# Fitting a minibinder to the basic surface of a ribonuclease P protein

A surface crowded with arginine and lysine poses an awkward chemical problem. Its long, flexible, positively charged side chains are already well solvated, and a binder has to compete with water for them. The site considered here, on the ribonuclease P protein component from Halorhodospira, mixed such residues with nonpolar side chains and exposed backbone.

Target sequence: MSADERFPRGARLLRRREFEGVLRAPEWRTANRYFRVSARQNQCGRPRLGLAVPKRVLRLAIQRHRVKRIIRESFRVRQGGLPDHDFVVGVRGAVAEADNATLFSALEELWAHARGRPCDGS

The starting binder was an acidic, helical protein of 63 residues.

Starting sequence: QESIEEYFERFEDFFEEVVENEDITQEEIAEEMESLIREMAKNNGLSYDEAWDEFYDYFDIEQ

Backbone model:
């Protein structure tokens, strides 16, 4: 795996203003049983990720850490094919009881949807 | 008077409604998010930015 496929530390997490912007004005959104995604085009030349893993859905820090790790890893593997959008990935209640394979499959569905989005911002 | 925690329940309920109701437009999402943030801020003595900070902490969002 080349260095270009690695997940750059500075690009993987949205800053708060970018996060707020995606939540208030998503250009597109999609969901399945486990996750929801809101997204909008950015001017950074790469996809970026924001995670919304509320403490009320996953009360234990270890649960949140597990799910965040799965989302980040899935994004890391797929980021080369994603449009230059800011993605906010939120969890739904069913995530707490799903095994890792199920969660990775659910994220693949979301990334497939994202790959169909044009970069023109509509 | 609603507590900050009650507002987070309303945020979560709204996000689930958005998933379940395809008729909710992106403009309606923006309006509801803004309304909830401003109402939470007003009722809890927070600035607008402080209310967003509470939101980010609740959703476990890193700076």

All structures and binding effects described here were predicted by computation, and none was measured. Each variant carried one mutation in the binder and was compared with the working design, meaning the best sequence up to that point. The starting design had no reliably predicted position on the target.

## The target's loop around K55

The first variant, E12S in binder helix 1, was predicted to weaken binding. Neither it nor the starting design could be placed on the target with confidence, so the comparison was uncertain and no particular contact could explain it. The binder kept E12.

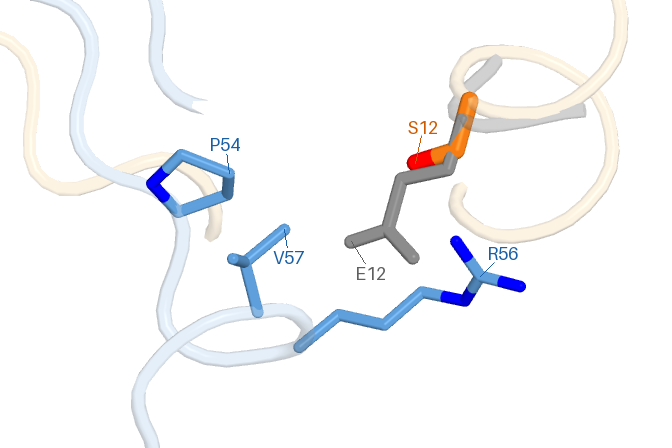
E12S near target P54, R56 and V57, with the old side chain in gray, the new one in orange and the target's residues in blue. In every panel, a dashed line is a polar contact in that particular model; only those that persist from model to model count as bonds in the text.

Y58E, in helix 3, gave a predicted gain, and the binder now had a defined place on the target. E58 lay against target K55, formed a backbone-to-backbone hydrogen bond with it, and also hydrogen-bonded to the backbone of target K55 and R56. A carboxylate accepts hydrogen bonds from backbone NH groups, which may have helped fix helix 3 along this loop, although the tyrosine's contacts were too uncertain for comparison. This variant became the working design.

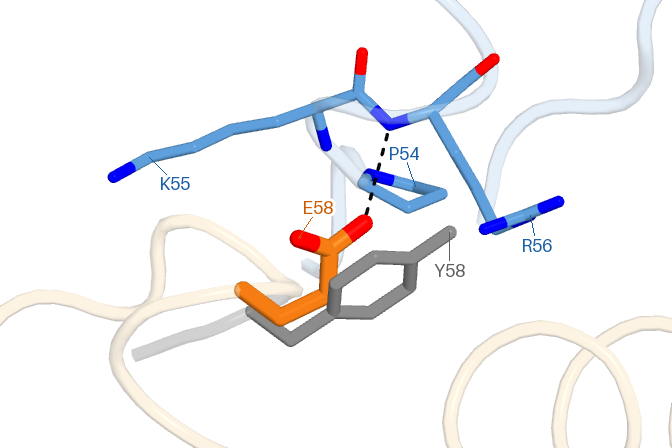
Y58E beside target P54, K55 and R56.

## Helix 1 and the start of helix 2

With Y7N, predicted affinity rose. Neither tyrosine nor asparagine at this helix 1 position kept in contact with the target. Elsewhere, binder E20 gained a salt bridge with target R92, and binder M33 settled against target L23. The effect was presumably indirect, perhaps a shift in how the helices sat. Y7N was carried forward.

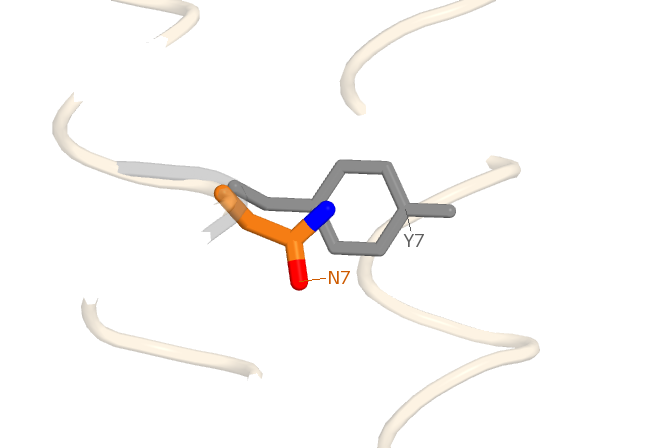
Y7N, with no target residue near enough to be drawn.

E20H, at the far end of helix 1, was predicted to bind worse. The binder's glutamate had formed a salt bridge with target R92, which histidine only grazed. The backbone hydrogen bond from binder I24 to target R29 also disappeared, as did the contact of binder M33 with target L23. A mostly neutral imidazole was probably a poor substitute for a carboxylate opposite arginine, and the glutamate stayed.

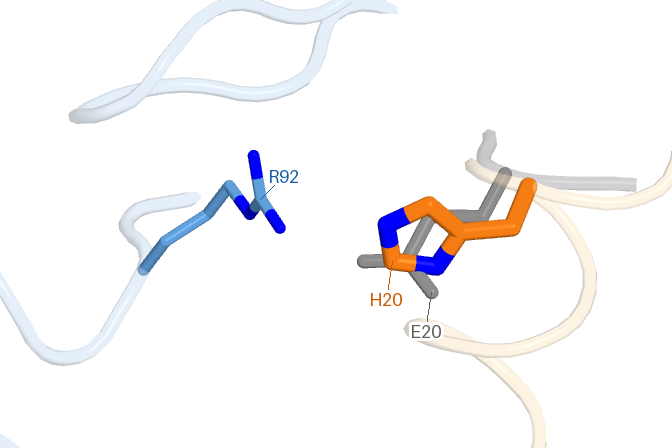
E20H opposite target R92.

A30G, in helix 2, was predicted to strengthen binding. Alanine had rested against target R24 and shared a backbone-to-backbone hydrogen bond with it. Glycine kept the bond without the packing, and binder Q26 gained a hydrogen bond to the backbone of target A25. Glycine usually costs a helix some stability, but here removing the methyl group may have let the chains approach more comfortably. The working design took on G30.

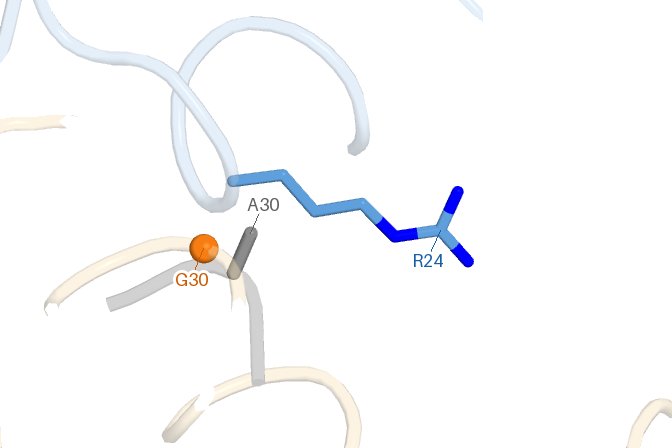
A30G next to target R24.

## The binder's phenylalanines and the rim near target A25

F59L, in helix 3, produced a large predicted loss. Like phenylalanine, leucine lay against target A52 and P54 and bonded backbone to backbone with target V53. It even reached target F19, while binder D60 gained contact with target K55. However, the binder's E20 lost its salt bridge to target R92, and its Y56 lost contact with the target's E20. A branched side chain may have seated the binder differently from a flat ring, with costs across the interface. F59 was retained.

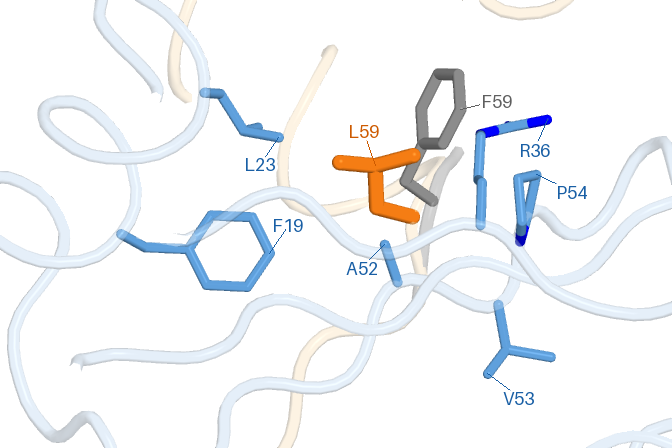
F59L among target F19, A52, V53 and P54.

For F15W, in helix 1, predicted affinity fell sharply. Phenylalanine had rested on target R36, and tryptophan touched target L23 as well. Binder E58 gained a hydrogen bond to the backbone of target K55, but binder E20 lost its salt bridge to target R92, binder Q26 its bond to target A25, and binder Y56 its contact with target E20. These scattered losses suggested that the larger ring had wedged the surfaces apart. The mutation was discarded.

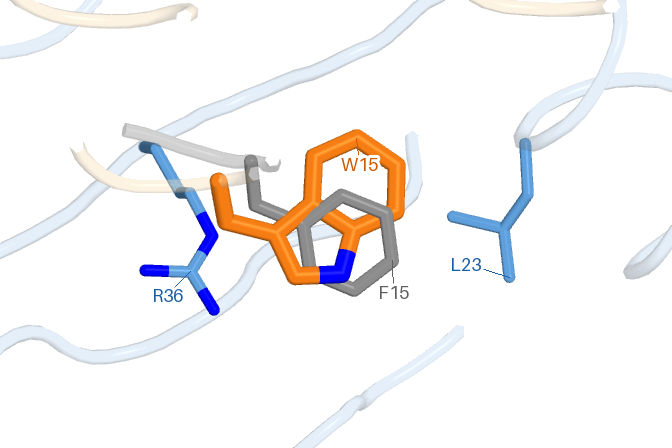
F15W beside target L23 and R36.

Q26R, in helix 2, left predicted affinity about the same. Glutamine had lain over target A25 and P26 and hydrogen-bonded to their backbone. Arginine gave up those bonds and lay along target A25 and E27, without a salt bridge, while binder V19 gained contact with target R29. The exchange seemed to balance out, and the working design kept Q26.

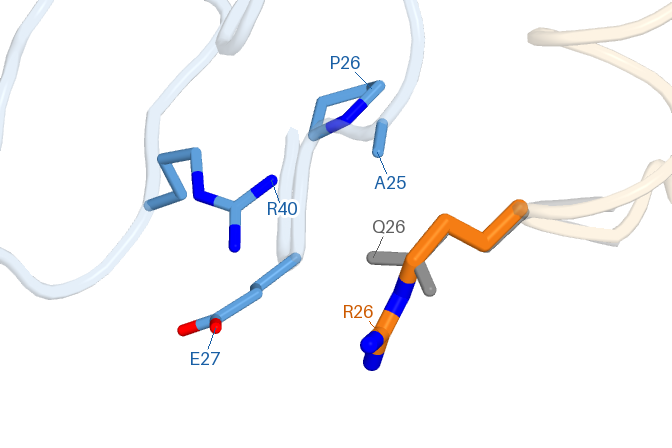
Q26R near target A25, P26, E27 and R40.

## Target R36 and R92, and the binder's helix 3

E16F, in helix 1, was expected to be a much weaker binder. Glutamate had formed salt bridges with target R36 and R92, whereas phenylalanine merely leaned on R92. Binder E20 lost its own bridge to that arginine, and a new one between binder D49 and target R16 evidently did not compensate. The ring probably left the guanidinium groups short of polar partners. E16 remained.

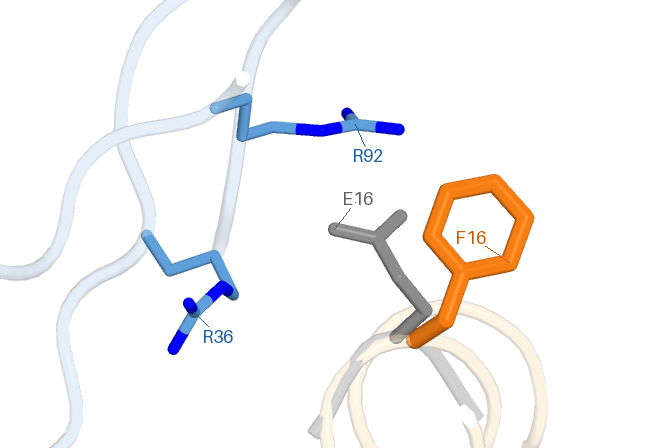
E16F facing target R36 and R92.

E58Y, which restored the original helix 3 tyrosine, brought a predicted loss. Tyrosine kept the backbone pairing with target K55 and covered target P54 and R56, but lacked glutamate's hydrogen bond to the R56 backbone. Binder Y56 gained a hydrogen bond to target E20, while binder E12 lost its salt bridge with target R36. The added packing appeared to be worth less than the polar contacts given up, and E58 stayed.

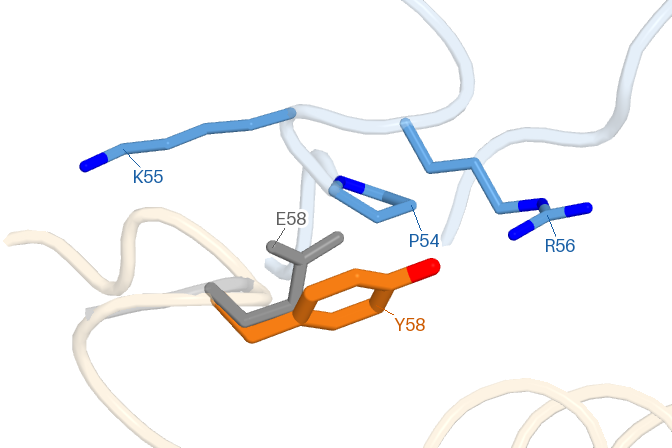
E58Y against target P54, K55 and R56.

F59W made no appreciable difference to predicted binding. Tryptophan reproduced phenylalanine's packing against target A52 and P54 and its backbone bond with target V53, and binder Y56 gained a hydrogen bond to target E20. Taken with the leucine variant, this suggested that position 59 needed an aromatic ring and had room for a larger one. The working design kept F59.

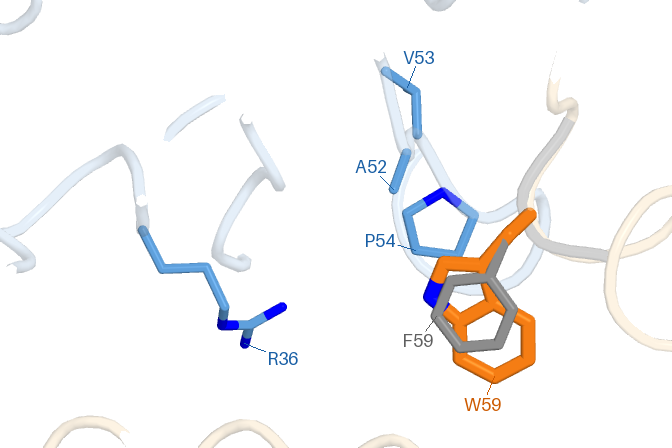
F59W near target R36, A52, V53 and P54.

E16Q was predicted to weaken binding. Glutamine has nearly the shape of glutamate but no charge, and it only brushed target R36 and R92, where glutamate had made salt bridges. Binder E58 gained some packing against target R56. Being polar and the right size was apparently not enough when the side chain failed to bond to the arginines. The mutation was not kept.

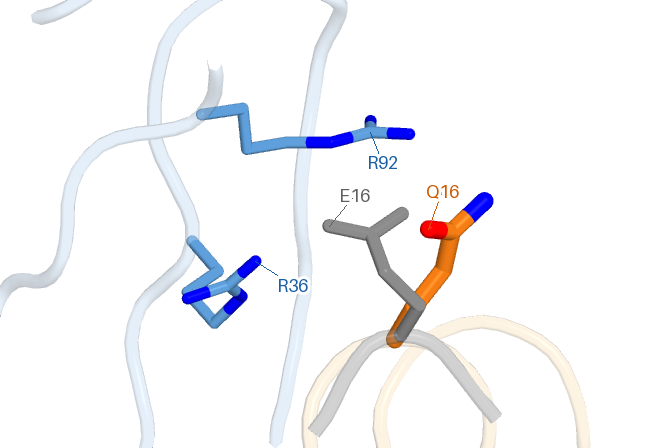
E16Q facing target R36 and R92.

## The surroundings of target R29, R36 and R56

I24L, in the loop between binder helices 1 and 2, raised predicted affinity. Both residues hydrogen-bonded through their backbone to target R29, and nearby binder V19 gained contact with that arginine. The contacts of position 24 itself did not explain the gain. Leucine, which is not branched at its β carbon, may have let the loop settle more favorably. L24 joined the working design.

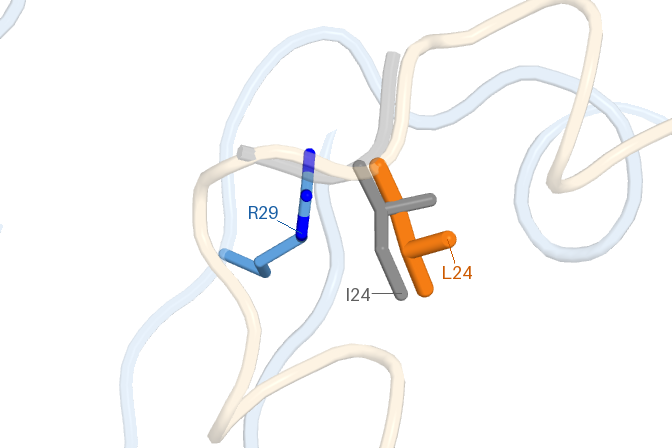
I24L beside target R29.

With E16N, predicted affinity held roughly level. Asparagine replaced the salt bridges to target R36 and R92 with hydrogen bonds, and binder I61 gained contact with target A52. A negative charge was therefore not indispensable here. Across glutamate, asparagine, glutamine and phenylalanine, what seemed to matter was whether the side chain actually made polar bonds to these arginines. With no advantage to asparagine, E16 stayed.

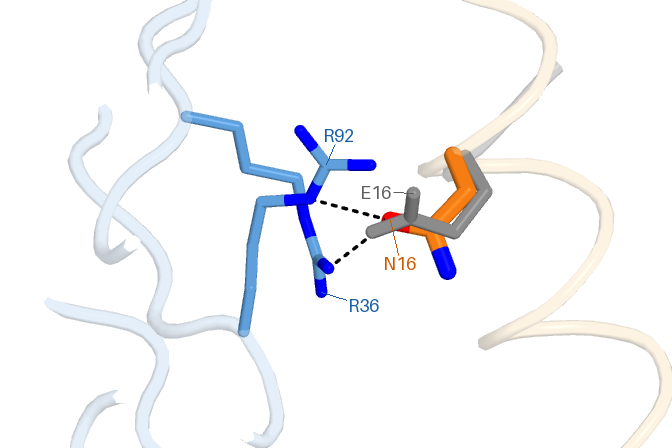
E16N facing target R36 and R92.

E58D was predicted to bind far worse. Aspartate kept the backbone pairing with target K55 and formed a salt bridge with target R56, but lost the hydrogen bond to that residue's backbone. Binder F8 gained contact with target R56, and binder I61 with target A52. Since aspartate has the same charge as glutamate and is one methylene shorter, reach to the backbone probably mattered more than charge alone, though the contacts did not account for the size of the loss. E58 was retained.

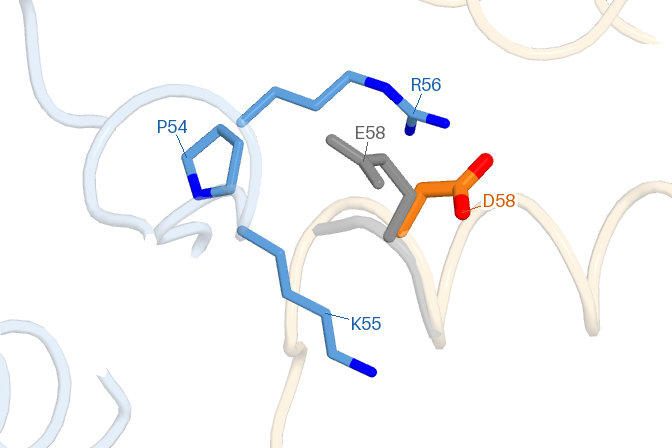
E58D beside target P54, K55 and R56.

D23E, in the loop after helix 1, was neutral for predicted binding. Neither acid made lasting contact with the target, so lengthening the side chain plausibly changed little at the interface. The binder kept D23.

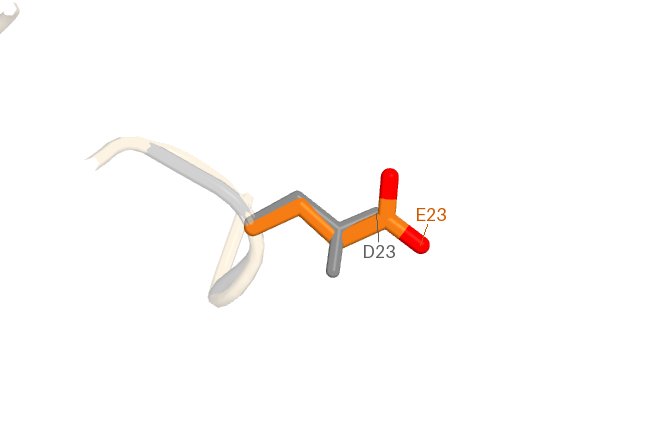
D23E, with no target residue within drawing range.

For E9Q, in helix 1, predicted affinity was essentially unchanged. Glutamate had lain against target R56 without forming a salt bridge, and glutamine kept that contact and added a hydrogen bond. The new bond may simply have offset the loss of a general charge attraction. E9 remained in the working design.

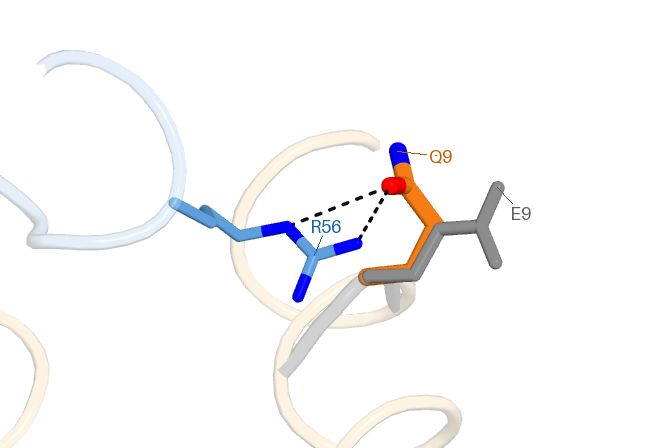
E9Q alongside target R56.

E22M, in the loop after helix 1, was predicted to bind about as well as the working design. Glutamate had scarcely reached target R29, whereas methionine lay against it, but binder Q26 lost its hydrogen bond to the backbone of target A25. These changes may have cancelled, and the mutation was not adopted.

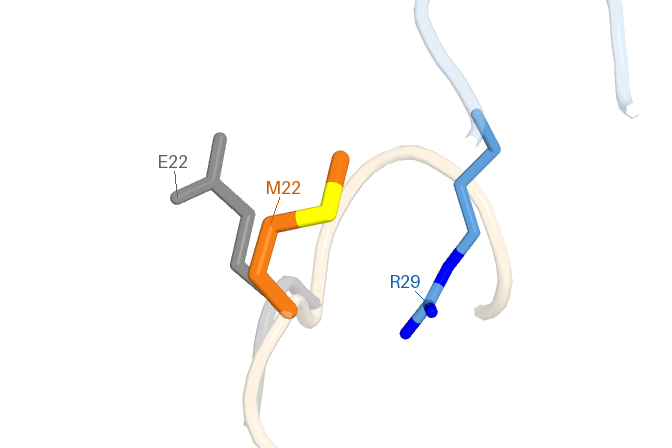
E22M next to target R29.

E58Y, tried again now that the binder carried L24, lowered predicted affinity. As before, tyrosine kept the backbone pairing with target K55 and traded the hydrogen bond to the R56 backbone for packing against target P54 and R56. This time the contact lost elsewhere was between binder M33 and target L23. The local trade was the feature common to both backgrounds, making it the likelier cause. E58 stayed.

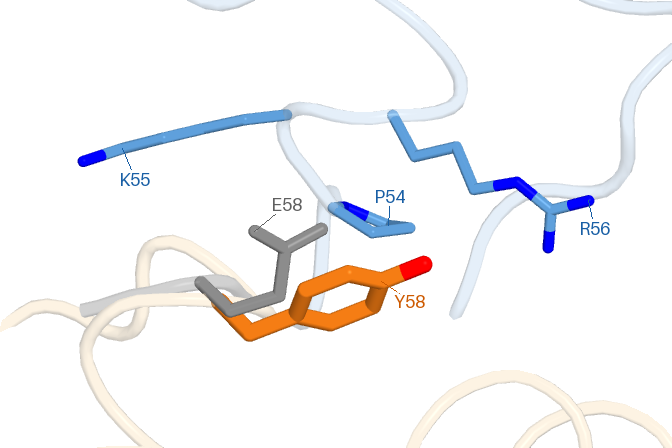
E58Y in the L24 background, with target P54, K55 and R56.

## What the target asked of a binder

The best design overall carried Y7N+I24L+A30G+Y58E. It was predicted to bind far better than the starting design, and its interface was modelled with confidence.

Final sequence: QESIEENFERFEDFFEEVVENEDLTQEEIGEEMESLIREMAKNNGLSYDEAWDEFYDEFDIEQ

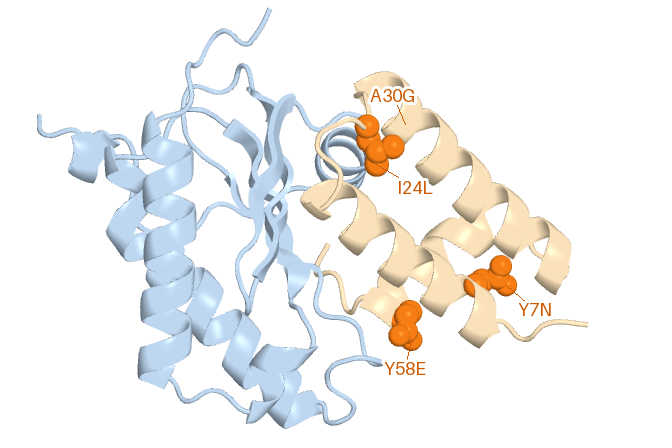
The whole final complex, with the target in pale blue, the binder in pale orange and the side chains that differ from the start as orange spheres.

The predictions favored well-placed polar partners for the target's basic residues. Binder position 16 needed to bond to target R36 and R92, as glutamate and asparagine did, and position 20 favored glutamate over histidine opposite R92. In the final model, binder E12 also paired with target R36, and binder E34, D53, D57 and E62 with target R24, R16, K55 and R72, respectively. Binder D60 paired with target R64 and K68. These further salt bridges were not tested by mutation in a confidently placed design.

Backbone recognition also featured strongly. Binder positions 58 and 59 paired with target K55 and V53, and the predictions favored glutamate at 58, which also reached the backbone of target R56. Glycine was preferred to alanine at binder position 30, against target R24. Leucine at 24 and asparagine at 7 were also favored, probably for indirect reasons.

Among the nonpolar contacts, the predictions favored an aromatic ring at binder position 59, over target A52 and P54, and phenylalanine at 15, which in the final model joined binder M33, W52 and F55 around target L23. Binder positions 9, 22, 23 and 26 tolerated the substitutions tried. The choices to avoid were tryptophan at 15, phenylalanine or glutamine at 16, histidine at 20, aspartate or tyrosine at 58, and leucine at 59. Several of these added contacts yet lowered predicted affinity, so the predictions favored side chains that fitted their own site while leaving the surrounding polar bonds intact.